Scientist: Our target is an acyl carrier protein from Aequorivita, and the site is a mostly helical surface where acidic and hydrophobic side chains sit close together. How can a nanobody cover the greasy parts without stranding the charges?

The target sequence is MEKEEIFKLIMSISTEVLPELEGKDIPITDSLKDWGANSIDRAEIVLMTLESLSLNIPMVEVTTTRTIEELVDILHARL

The starting nanobody is EVQLVESGGGLVQPGGSLRLSCTTSTSLFMFYIVGWYRQAPGKQRELVASINAVGNPNYADSMKGRFTISRDNARNTVFLEMNNLTTEDTAVYYCNAIRLKRFSGYEEYWGQGTQVTVSS

Colleague: We can only answer from models. Every structure and binding effect here is computed, and none is measured. Residues are numbered sequentially along each chain, not by an antibody scheme, and substitutions are always in the binder. Each mutant is made from the running best and compared with it.

Scientist: What does V54T do in CDR2?

Colleague: The starting design has no reliable docked position, so V54 has no known partner. The substitution is predicted to be harmful. Trading a methyl for a hydroxyl leaves the pose unresolved.

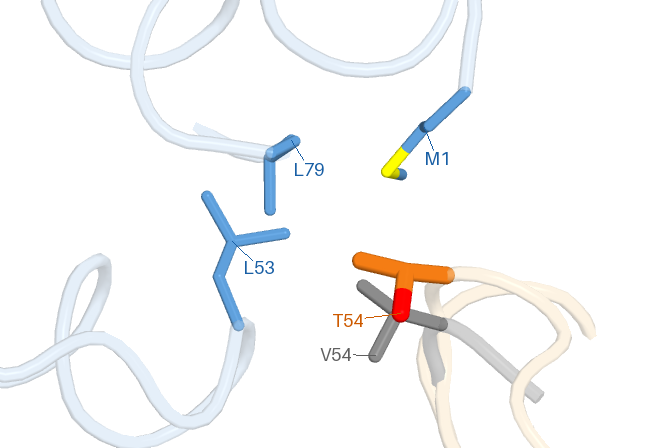
V54T is shown near target M1, L53 and L79, with the old side chain gray, the new one orange and target residues blue. Throughout, dashed lines are the polar contacts of just the one model drawn; the text goes by what most predictions agree on, which may be fewer bonds.

Scientist: And R102H in CDR3?

Colleague: The contacts of R102 are equally uncertain, and this mutant is expected to reduce affinity. Histidine is shorter and mostly uncharged, which might matter on an acidic surface, but no dependable pose emerges to check that.

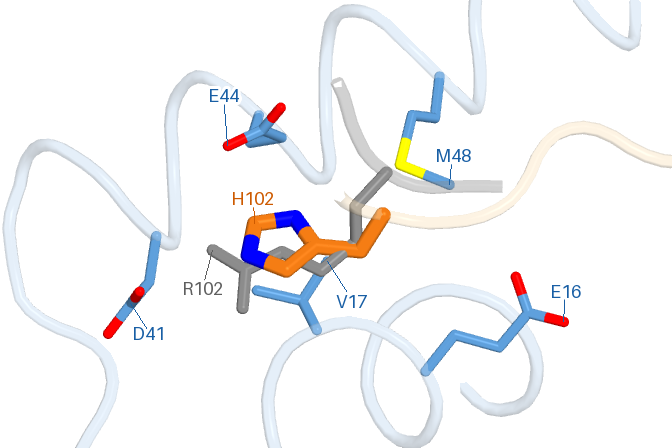
R102H is shown with target E16, V17, D41, E44 and M48.

Scientist: What about F31L/V54K/L100Y, one substitution in each CDR?

Colleague: None of the original residues has an assignable partner. The combination is predicted to be deleterious, and with the binder still unplaced, contacts cannot say why.

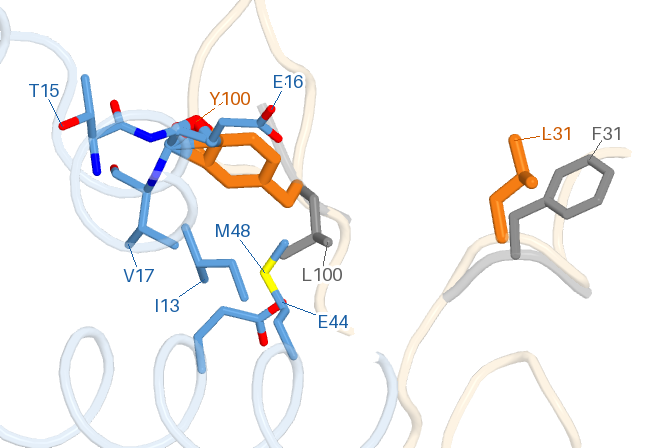
F31L/L100Y is shown near target E16, V17, E44 and M48, with the old binder laid onto the new pose.

Scientist: How does M30D/K101L/F103G fare?

Colleague: It alters CDR1 and CDR3 residues whose contacts are unknown, and is predicted to diminish binding. The pose stays uncertain, and no single substitution can be blamed.

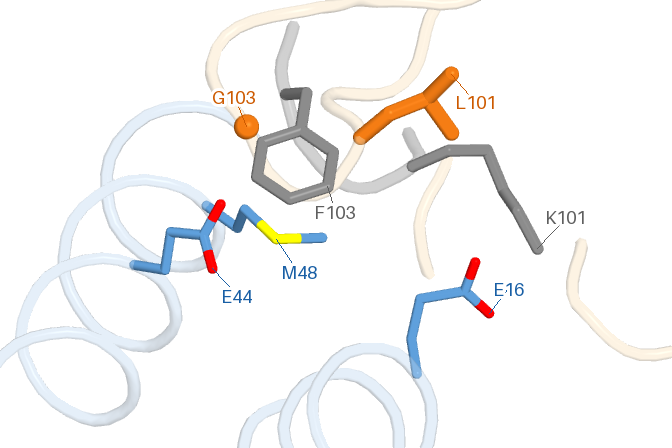
K101L/F103G is shown with target E16, E44 and M48.

Scientist: Suppose those loops carry M30Y/L100H/R102K.

Colleague: Again, we cannot say what the old residues touch. The mutant is predicted to be harmful. Lysine keeps the charge at 102, but there is no trustworthy interface to interpret.

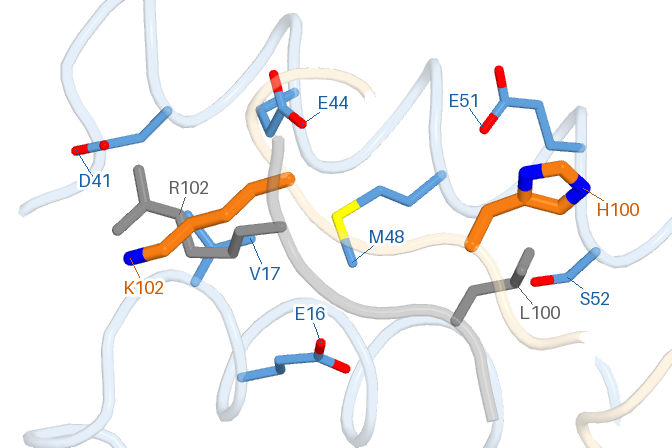
L100H/R102K is shown near target E16, D41, E44, M48 and E51.

Scientist: And F31A/L100I/R102M?

Colleague: These positions also lack defined partners, and the set is expected to reduce affinity. It removes a ring and a charge without settling the pose, so the cause is unclear.

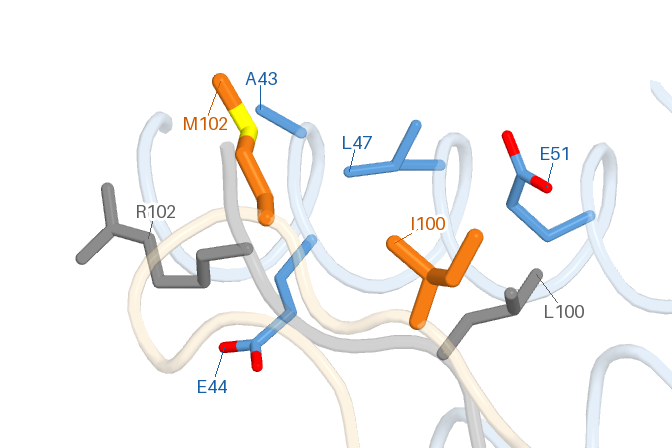
L100I/R102M is shown near target A43, E44, L47 and E51, with the old binder laid onto the new pose.

Scientist: What happens with Y32K in CDR1?

Colleague: Y32 has no established contact. Replacing it is predicted to boost binding greatly, and this mutant becomes the running best. A credible pose appears, with K32 lying against target E51 and forming a salt bridge. A flexible, positive side chain probably suits that carboxylate better than a neutral ring and helps fix the binder's orientation.

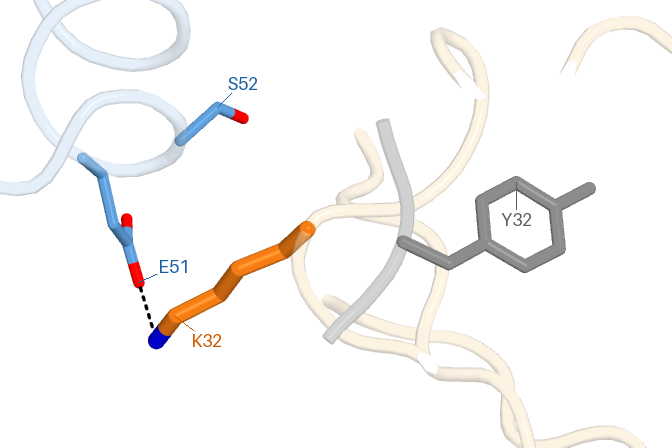
Y32K is shown with target E51 and S52.

Scientist: From there, what does K32N/R99S/R102A do?

Colleague: K32 pairs with target E51, and R99 with target E16. R102 forms salt bridges with target D41 and E44, rests against V17 and E44, and hydrogen-bonds to the V17 backbone. The mutant is predicted to be strongly deleterious. The pose becomes unreliable, plausibly because three positive partners for the target's acids vanish together.

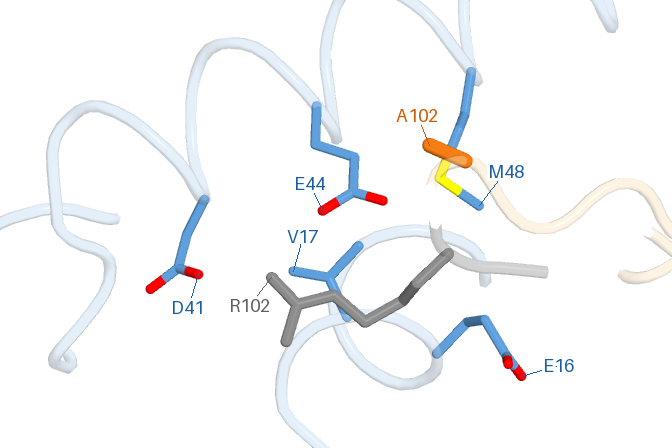
R102A is shown near target E16, V17, D41 and E44, with the mutant laid onto the earlier pose.

Scientist: What about R99E/K101L/F103G?

Colleague: R99 and K101 both form salt bridges with target E16, while F103 lies against target E44 and hydrogen-bonds to it through its own backbone. This set is expected to reduce affinity sharply. No convincing pose survives. A glutamate at 99 could repel E16, though lost packing and a floppier loop may also contribute.

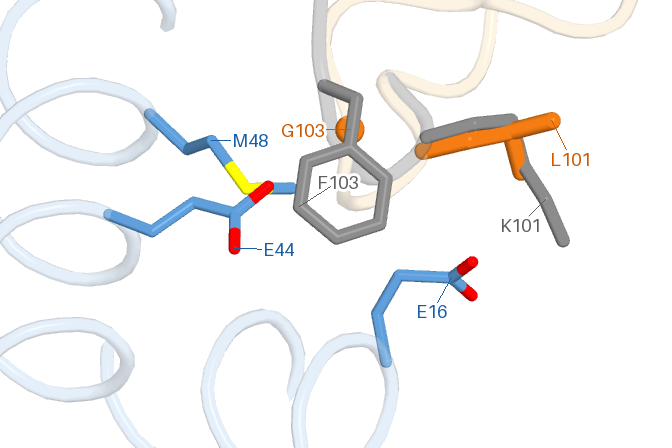
K101L/F103G is shown near target E16, E44 and M48, with the mutant laid onto the earlier pose.

Scientist: And K101L alone?

Colleague: K101 both lies along target E16 and pairs with its charge. The substitution is predicted to be harmful. Leucine keeps the packing but loses the salt bridge, which suggests that the charge itself matters.

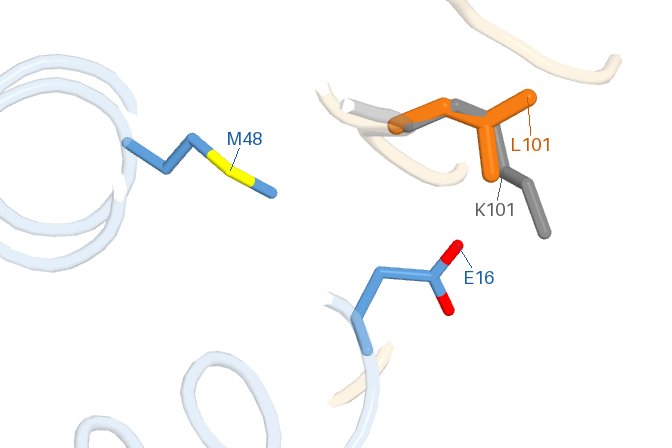
K101L is shown with target E16 and M48.

Scientist: How about F29R/K32Y/K101I?

Colleague: In CDR1, F29 nestles among target M1, E5, K8 and L9, while the two lysines pair with target E51 and E16. The mutant is predicted to diminish binding severely. Its placement is no longer dependable, probably because it gives up an aromatic contact and two salt bridges at once.

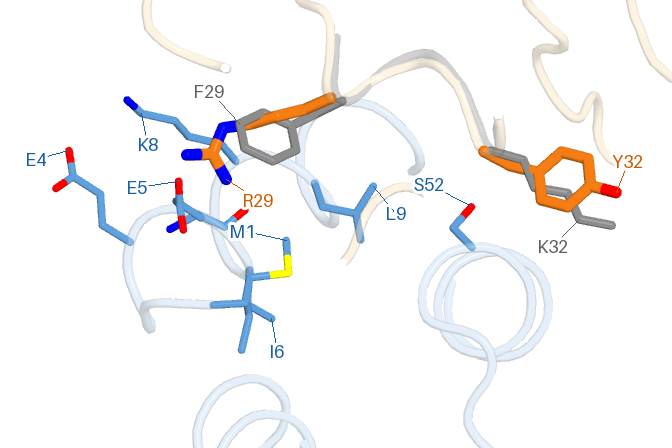
F29R/K32Y is shown near target M1, E5, K8, L9 and S52, with the mutant laid onto the earlier pose.

Scientist: What does F29W/M30Q/F103Y do?

Colleague: F29 sits in that same patch, M30 grazes target S12, and F103 contacts target E44. The combination is predicted to be very harmful. The new residues keep the same partners, but binder framework residue N73 loses its hydrogen bond to target E5. The larger tryptophan might shift the binder, although the contacts hardly explain so large an effect.

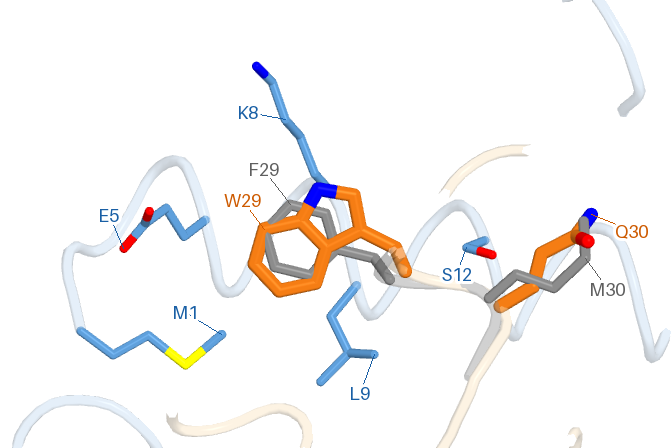
F29W/M30Q is shown with target M1, E5, K8, L9 and S12.

Scientist: What about V54F?

Colleague: Binder V54 now rests on target L53 and L79. Phenylalanine there is predicted to be deleterious. It reaches target M1 and keeps L79 but leaves L53, while binder A53 gains packing against target S52. The ring may be too bulky to sit where valine does.

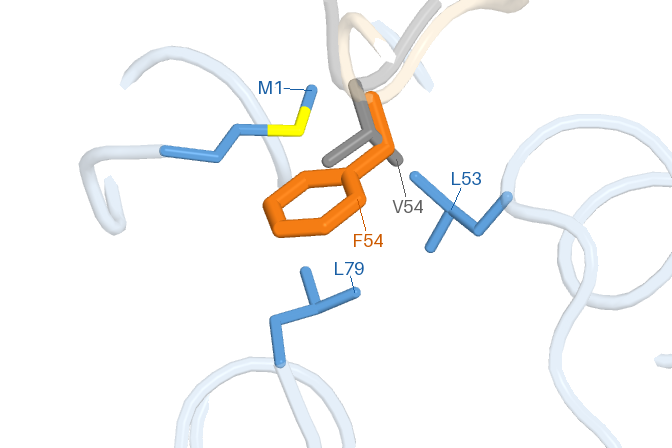
V54F is shown with target M1, L53 and L79.

Scientist: And M30D/N52D/A53V?

Colleague: M30 only brushes target S12. In CDR2, N52 hydrogen-bonds to target S54, and A53 makes glancing contact with target M1 and S52. The mutant is expected to enhance affinity and becomes the running best. D30 hydrogen-bonds to target S12, and V53 fits against target L9 and S52. Those gains may outweigh two losses: D52 merely grazes target S54, and binder V54 no longer packs against target L79. We cannot divide the credit among the three substitutions.

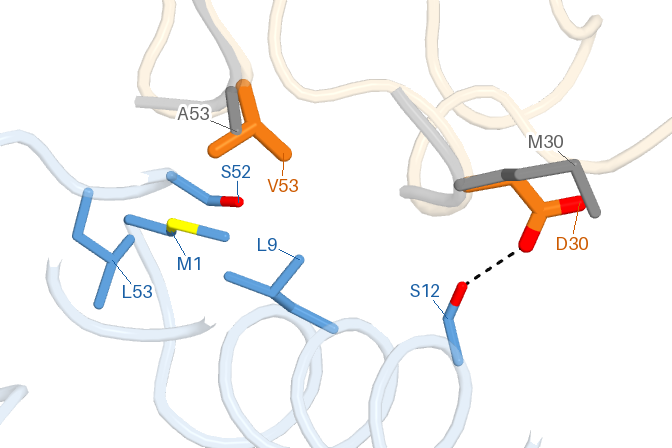
M30D/A53V is shown with target M1, L9, S12, S52 and L53.

Scientist: With those in place, what does R102P do?

Colleague: R102 lies against target V17 and E44 and forms salt bridges with D41 and E44. Proline is predicted to diminish binding. It contacts target E16, V17 and M48, and binder F103 picks up target I40, but that packing apparently cannot replace the two salt bridges. Proline may also constrain the loop.

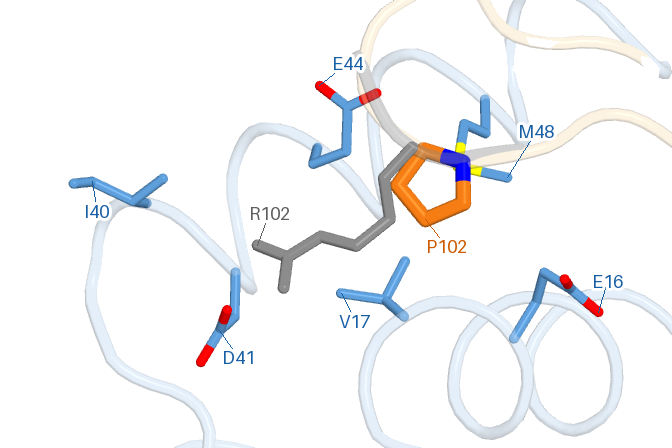
R102P is shown with target E16, V17, I40, D41, E44 and M48.

Scientist: How does F29R/D30T/L100G fare?

Colleague: F29 occupies its patch around target L9 and makes a backbone hydrogen bond to target S12, which D30 also bonds to. L100 lies against target M48 and E51. The mutant is predicted to be highly deleterious. The model cannot place it reliably, perhaps because two separate hydrophobic contacts are lost.

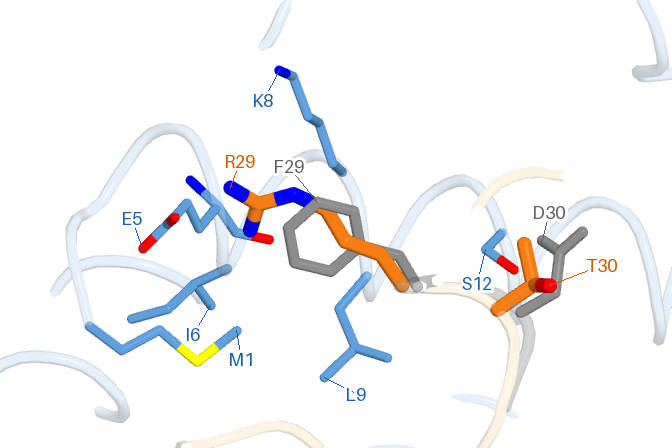
F29R/D30T is shown near target M1, E5, K8, L9 and S12, with the mutant laid onto the earlier pose.

Scientist: What about D30I/D52N/V53M?

Colleague: D30 bonds to target S12, D52 skims target S54, and V53 sits against target L9 and S52. The set is expected to reduce affinity substantially. Isoleucine cannot make the side-chain hydrogen bond, and restoring N52 does not restore its bond to target S54. M53 adds contact with target M1, but binder N73 lets go of target E5. The two lost hydrogen bonds are a plausible cause.

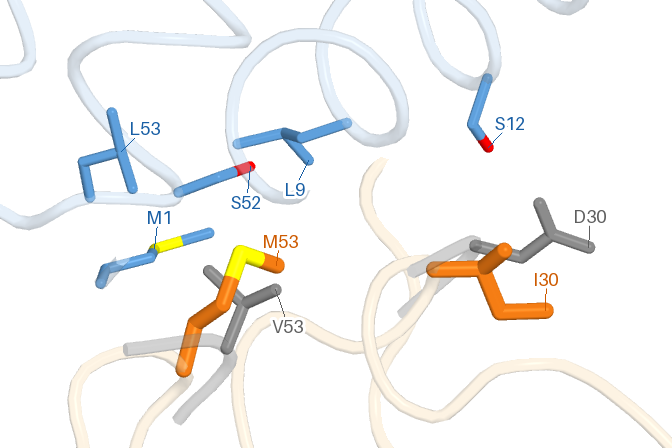
D30I/V53M is shown with target M1, L9, S12, S52 and L53.

Scientist: And F29A/D30T/L100D?

Colleague: F29 covers the patch around target L9, both it and D30 bond to target S12, and L100 contacts target M48 and E51. This mutant is predicted to be very harmful, and its pose becomes uncertain. Alanine likely leaves a gap, while aspartate at 100 would bring a negative charge close to E51.

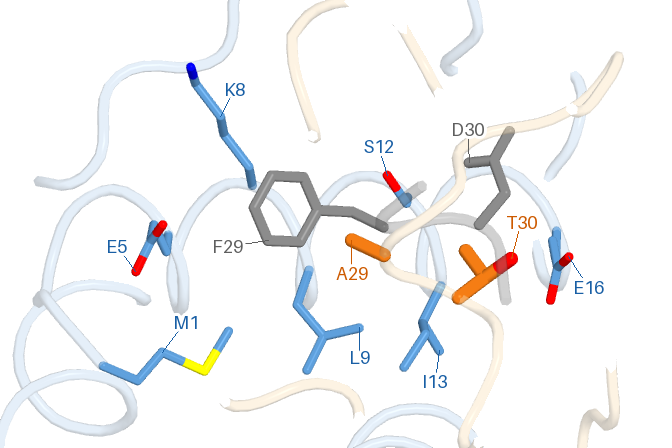
F29A/D30T is shown with target M1, E5, K8, L9 and S12.

Scientist: Which design comes out best overall?

Colleague: The one carrying M30D/Y32K/N52D/A53V. It has a confidently modelled interface and is predicted to bind far better than the start.

Its sequence is EVQLVESGGGLVQPGGSLRLSCTTSTSLFDFKIVGWYRQAPGKQRELVASIDVVGNPNYADSMKGRFTISRDNARNTVFLEMNNLTTEDTAVYYCNAIRLKRFSGYEEYWGQGTQVTVSS

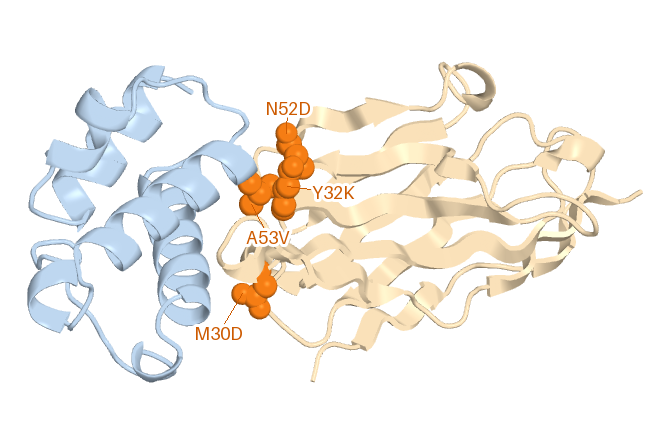
The final complex is shown with the target pale blue, the binder pale orange and side chains that differ from the start as orange spheres.

Scientist: So what does this target want from a binder?

Colleague: The predictions favor positive side chains facing its acids: binder K32 at target E51, K101 at E16, and R102 at D41 and E44. Single substitutions support all three positions.

They also favor modestly sized hydrophobic groups: binder F29 among target M1, E5, K8 and L9, V53 at L9 and S52, V54 at L53, L100 at M48, and F103 against E44. Hydrogen bonds from binder D30 to target S12 and from binder N73 to target E5 complete the interface. Apart from V54, the evidence for these comes from combined substitutions or modelled contacts, so it is less certain.

The predictions argue against trading salt bridges for packing alone and against a bulky ring at binder position 54. More tentatively, they disfavor putting acids at binder positions 99 and 100, or replacing F29 with something larger, much smaller or charged.